A tryptophan on a strand, with another tryptophan on either side of it, is the landmark of this binding site. Around it lie helices and loops rich in charged side chains. The target is a pyridoxamine 5'-phosphate oxidase N-terminal domain-containing protein from a Candidatus Bathyarchaeota archaeon, and the binder is a 112-residue nanobody.

Target sequence: MSFCVCTKMVKLDDKIREAFSSQRTIPMATVNKEGIPNVIYVGMWWWEDEETLCVINNYLRKTLKNIHDNGWASFVCWGKNGSFQIKCKAEDITEGPVYEKGHKIATDREKPFPGRSVIACKVVELYQGSGGEGAGDRIL

Starting nanobody: EVQLVESGGGLVQAGGSLRLSCVASGIPISIFSMAWYRQPPGNERDWVATIQFGGTFYADSVKGRFTVSRDNAKNTLYLQMNSLEPEDTATYYCWDQFNQIWGQGTLVTVSS

The predicted pose of the binder on its target:
């Protein structure tokens, strides 16, 4: 039993992160205080490190409110490189290096986007995605 | 007219090095994700390495030996392959996540 409460962080290996990165867009689910879900596709996102998925906030409304209220977000990927689900605790980042990265990505384009903030989503759980009897099983 | 064109493949002996290039045309090189894949003879295409805005990551079989990088000014993705092994023999493809397109491939043969 490792029982320092050392870390609850979930570090995703490279192959799992590539399964998400191989997709142009991924679904992002959030929930409000009453338990009502909201789902959008996100197209401007990246892995900041082994445990953090960053989403650029250009025009988020209900998703952003849900993140401010409780910080829960979930993502899935589906493809030849694997099918996975992650559950994350998210923070709305409005300044600092991570914000500056996301803002630059959004604005350094022929048709720029606002890049209002970056939603930094720390992975806390990993699940097997669709595809047979193991679908939905917790991996980490 | 988006194209990815790989080059730099060839015959090399085990322990050697090669640098592959992938030149993009018709678009600026993606700052979100580009990747190298490889298809060994008679096998399926396998993921090798990915470069994103936030960093790079690698398949276990190539960690420590291969390095992916890009030069935005030259609109070019690179794969530096060191300590090559016969098992690295494959056609190497670059892939652009945003446009979902592949290059034509470049053959790497590693002899013992």

Numbering is sequential along each chain and follows no antibody scheme. All structures and effects here are model predictions, and none has been checked by experiment.

At the start, the binder's CDR2 loop lies against that central tryptophan, W46, and the target helix bearing D14, R17, E18 and S21. CDR1 reaches target M44 and I105, and CDR3 meets target R24. Each candidate is compared with the parent sequence, meaning the best design so far.

Changing F to N at position 57 is predicted to weaken binding greatly. The phenylalanine rests against target D14, R17 and W47, whereas the asparagine candidate cannot be placed reliably on the target. A small polar amide is probably a poor substitute for a ring that can cover the carbon-rich parts of those side chains.

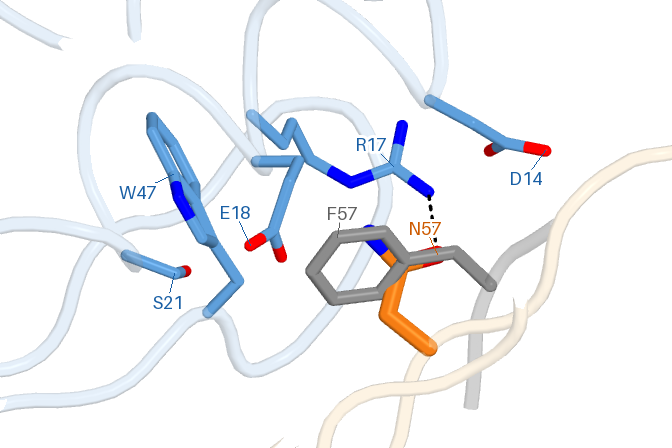
F to N at position 57, with the old side chain in gray, the new one in orange, and target D14, R17, E18, S21 and W47 in blue. Dashes in these pictures mark polar contacts in a single prediction; the text counts only contacts that most of the models share.

Q to H at position 52 brings a large predicted loss. The glutamine hydrogen bonds to target S21 and the backbone of target W47, and with histidine no convincing complex emerges. Histidine can form hydrogen bonds too, but its rigid ring may be unable to reach both partners.

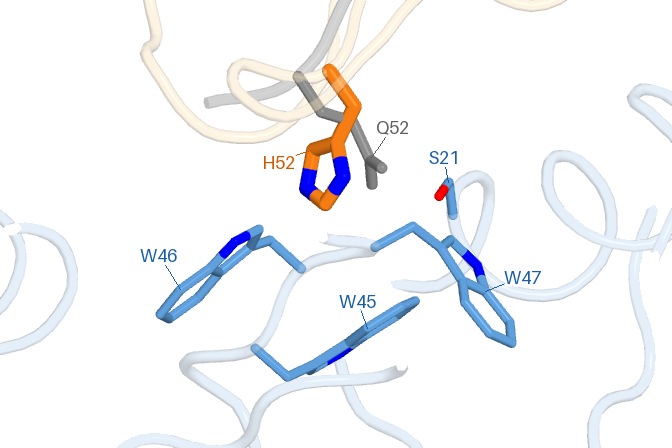
Q to H at position 52, beside target S21, W45, W46 and W47.

Combining F to I at position 32 with F to Y at position 53 is predicted to strengthen binding. Position 32 gives up its packing against target M44 and I105, while the tyrosine keeps the old ring's contacts with target W46 and I105 and adds K101. Nearby, binder I31 settles against target D108 and R109, and binder Q52 against W46, though a few contacts elsewhere fade. Neither change can be credited alone, and both enter the parent sequence.

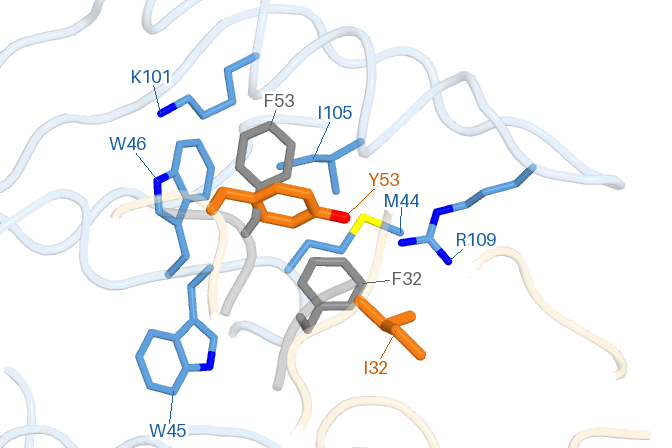
F to I at position 32 and F to Y at position 53, with target M44, W46, K101, I105 and R109.

S to T at position 33 is expected to enhance affinity, and it is carried forward. Neither residue makes lasting contact with the target, but the backbone of binder I31 gains a hydrogen bond to target R109, while binder Q97 stops packing against S21. The benefit seems indirect, with the branched threonine perhaps steadying CDR1.

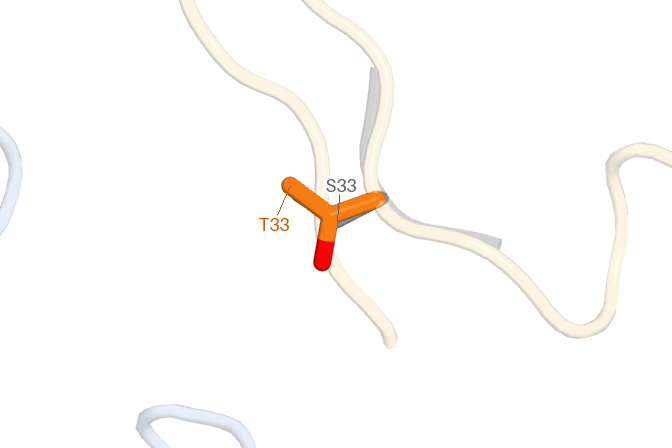
S to T at position 33, with no target residue near enough to be drawn.

A candidate with F to L at position 57 and Y to K at position 58 is predicted to bind more weakly. Leucine still meets target D14, R17 and E18 but loses the ring's reach to S21 and W47. The lysine preserves position 58's backbone hydrogen bond to D14. Reduced coverage at 57 is a plausible cause, although the pair does not isolate it.

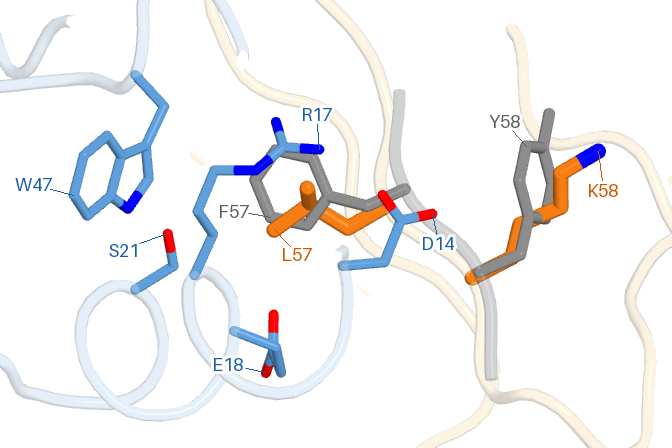
F to L at position 57 and Y to K at position 58, near target D14, R17, E18, S21 and W47.

T to R at position 50 is predicted to diminish binding sharply. The threonine only grazes target E18, and although arginine could in principle pair with that acid, the candidate has no dependable bound position. There is probably too little room here for so long a side chain.

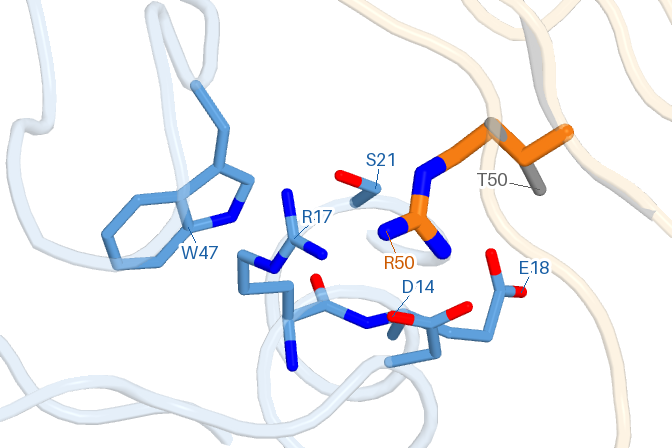
T to R at position 50, laid onto the parent's pose, with target D14, R17, E18, S21 and W47.

Y to A at position 53 gives a large predicted gain and joins the parent sequence. Alanine loses the side-chain packing against target K101 and I105, yet still touches W46 and keeps the backbone hydrogen bond to K101. CDR1 also finds new partners: binder I31 leaves target D108 and R109 for K101 and K104, and binder P28 comes to rest on D108. Removing the ring may let CDR1 fit more closely against this helix, where the long carbon stems of lysines offer a nonpolar surface.

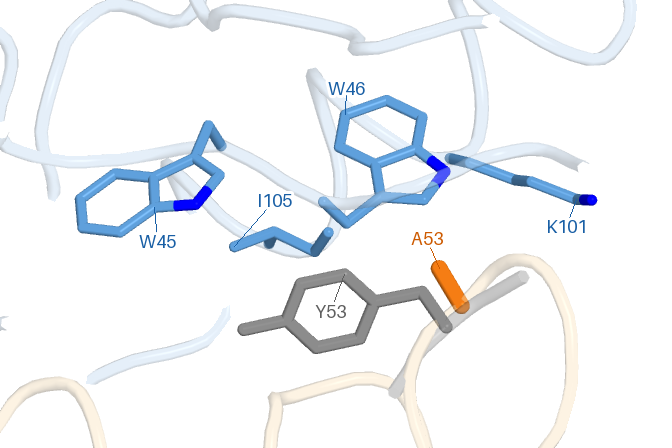
Y to A at position 53, facing target W45, W46, K101 and I105.

I to F at position 32, which restores the starting residue, leaves predicted binding about the same. Isoleucine just brushes target R109, while phenylalanine lies against I105, D108 and R109. Binder P28 loses its contact with D108, so the new packing may merely replace the old. The parent sequence keeps isoleucine.

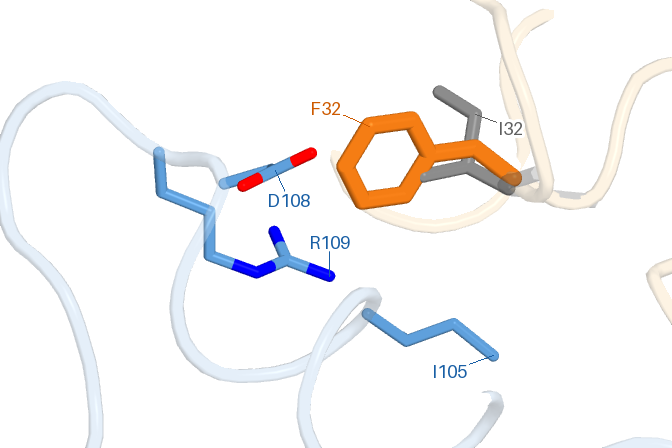
I to F at position 32, alongside target I105, D108 and R109.

Q to I at position 52 is expected to reduce affinity severely. Glutamine now packs against target W46 as well as bonding to S21 and the W47 backbone, and the isoleucine candidate finds no credible binding mode. Its side chain cannot make those hydrogen bonds. Together with the histidine result, this suggests that both polarity and reach matter.

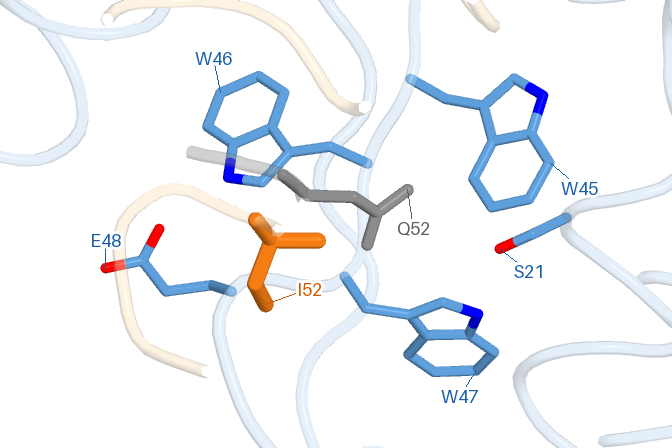
Q to I at position 52, with target S21, W45, W46, W47 and E48.

Pairing P to Y at position 28 with Q to E at position 97 produces a large predicted loss. The tyrosine scarcely reaches target D108, where proline sits in the parent. The glutamate loses the hydrogen bonds to the backbone of target Q23 and R24, and binder F98 stops packing against R24 and F113. New bonds from binder W47 and T50 to target E18 do not compensate. Glutamate cannot donate a hydrogen bond to a backbone carbonyl, which may be the trouble, but either change could contribute.

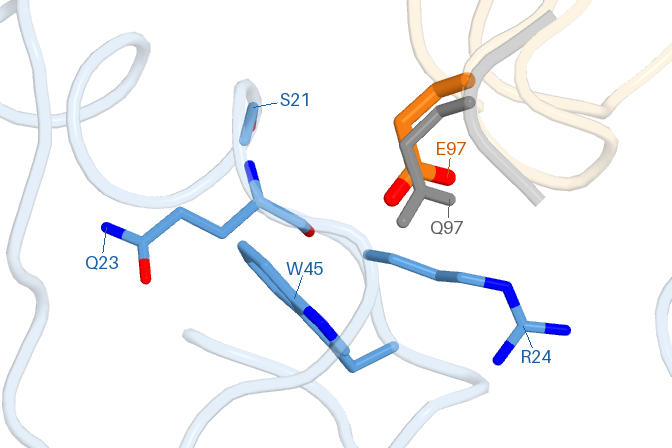
Q to E at position 97, near target S21, Q23, R24 and W45.

With P to D at position 28 and Q to Y at position 52, the nanobody is predicted to bind far more weakly. The aspartate forms a salt bridge with target K104 but also sits near the negative D108. The tyrosine leans on target W47 and E48 without glutamine's hydrogen bonds, and binder Q97 loses its bonds to the target backbone. Both charge repulsion and lost hydrogen bonding could be responsible.

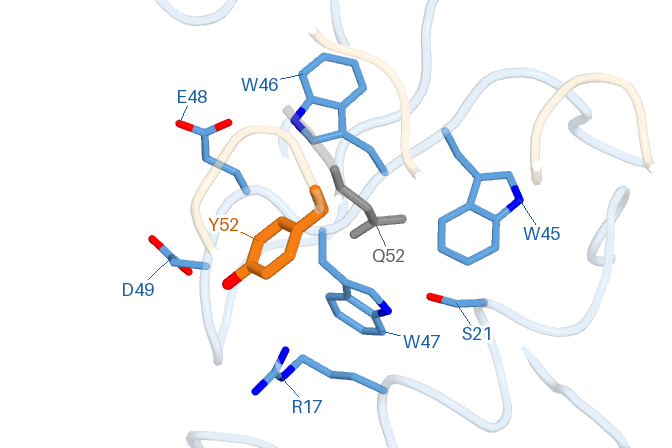
Q to Y at position 52, among target R17, S21, W46, W47 and E48.

I to K at position 31 together with F to S at position 57 is predicted to weaken binding drastically. In the parent, I31 lies on target K101, K104 and I105, and F57 covers D14, R17 and E18. The candidate yields no trustworthy complex. It would put a positive charge among lysines and remove a broad packing surface, either of which could be costly.

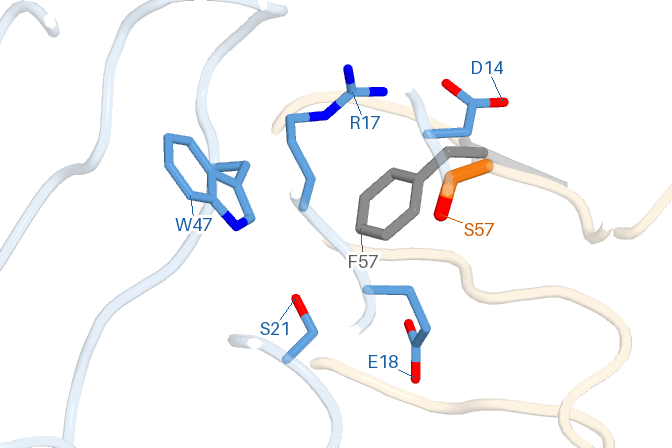
F to S at position 57, with target D14, R17, E18, S21 and W47.

G to W at position 54 is expected to reduce affinity greatly. The glycine skims target W46, W47, E48 and K101, and with tryptophan the bound arrangement becomes uncertain. The loop probably passes too close to the target to accommodate an indole ring.

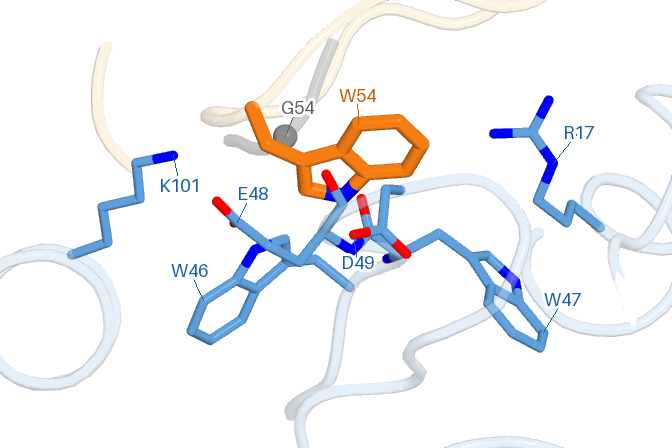
G to W at position 54, laid onto the parent's pose, with target W46, W47, E48, D49 and K101.

A to L at position 53 is predicted to diminish binding. Leucine packs against target W46, K101 and I105, as tyrosine does, but the backbone hydrogen bond to K101 disappears. Binder I31 also loses touch with K101, and F98 with target F113. As with tyrosine, bulk here appears to keep I31 from a better fit.

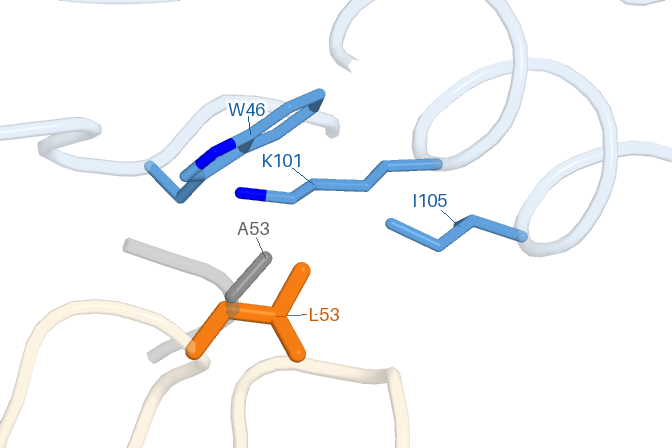
A to L at position 53, against target W46, K101 and I105.

G to S at position 54 gives a predicted loss. Serine adds a hydrogen bond to the backbone of target W47, but the nanobody shifts on the target. Despite new contacts with target S22, R109 and E110, it loses the packing of binder I31 on K101, the hydrogen bond from binder Y37 to E18, and the salt bridge from binder E44 to K80. The local bond seems to come at the expense of the wider fit.

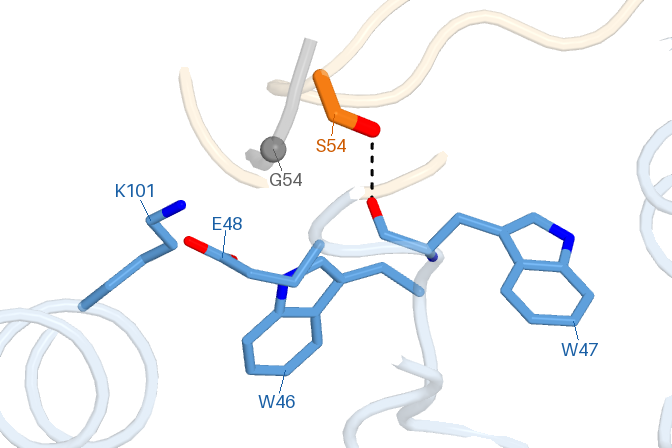
G to S at position 54, next to target W46, W47, E48 and K101.

The candidate with G to I at position 54 is predicted to bind much more weakly. Isoleucine presses against target W47, E48 and D49, and the binder again shifts, losing the same contacts with K101, E18 and K80 while gaining others at S22 and N81. Serine costs less than isoleucine or tryptophan, which points to limited space, though glycine's backbone flexibility may also matter.

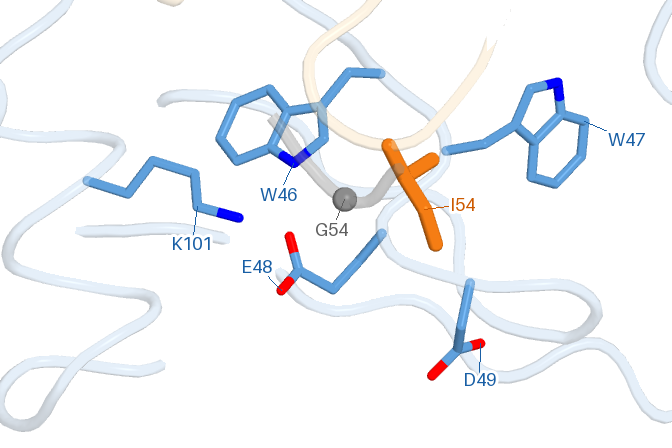
G to I at position 54, with target W46, W47, E48, D49 and K101.

Y to A at position 58 leaves predicted affinity essentially unchanged, and the tyrosine stays. Both residues hydrogen bond to target D14 through their backbone, which probably explains why the ring is dispensable.

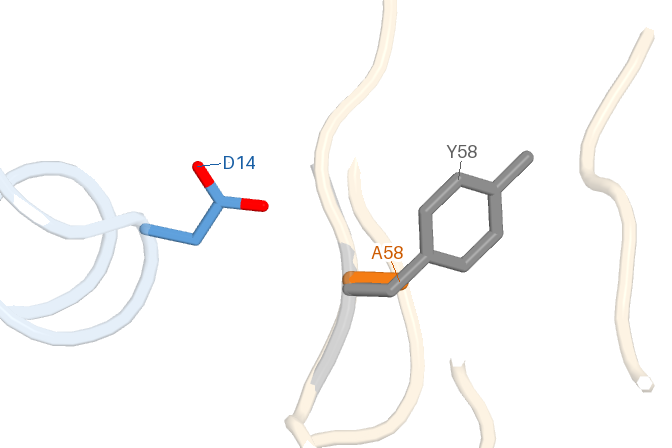
Y to A at position 58, beside target D14.

The best design overall carries F to I at position 32, S to T at position 33 and F to A at position 53. It is predicted to bind far more tightly than the starting nanobody, and its interface is modelled with confidence.

Final sequence: EVQLVESGGGLVQAGGSLRLSCVASGIPISIITMAWYRQPPGNERDWVATIQAGGTFYADSVKGRFTVSRDNAKNTLYLQMNSLEPEDTATYYCWDQFNQIWGQGTLVTVSS

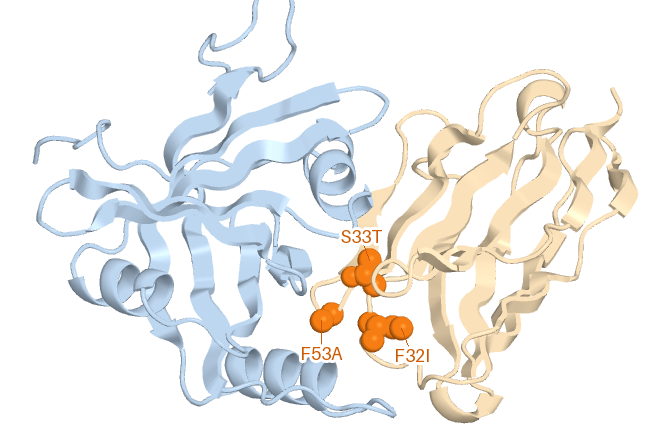
The final complex, with the target in pale blue, the binder in pale orange and the side chains that differ from the start as orange spheres.

For this target, the predictions favor a binder whose CDR2 fits closely against the tryptophan strand. That means glutamine at position 52 to bond with target S21 and the W47 backbone, a small alanine at 53 against W46, and glycine at 54. Phenylalanine is preferred at 57 to cover target D14, R17 and E18, while position 58 appears to contribute through its backbone.

In CDR1, the predictions favor threonine at 33 and accept either isoleucine or phenylalanine at 32. They also support nonpolar P28 and I31 against the target stretch from K101 to D108, and Q97 in CDR3 bonding to the target backbone, although these three are changed only in paired candidates. Binder F98 on target R24 and framework contacts with target D14, E18 and K80 round out the modelled interface, without being varied themselves.

The changes to avoid are added bulk at binder positions 50, 53 and 54, and loss of the amide at 52 or the ring at 57. In these predictions, an extra local contact is worth little if it costs the binder its fit elsewhere.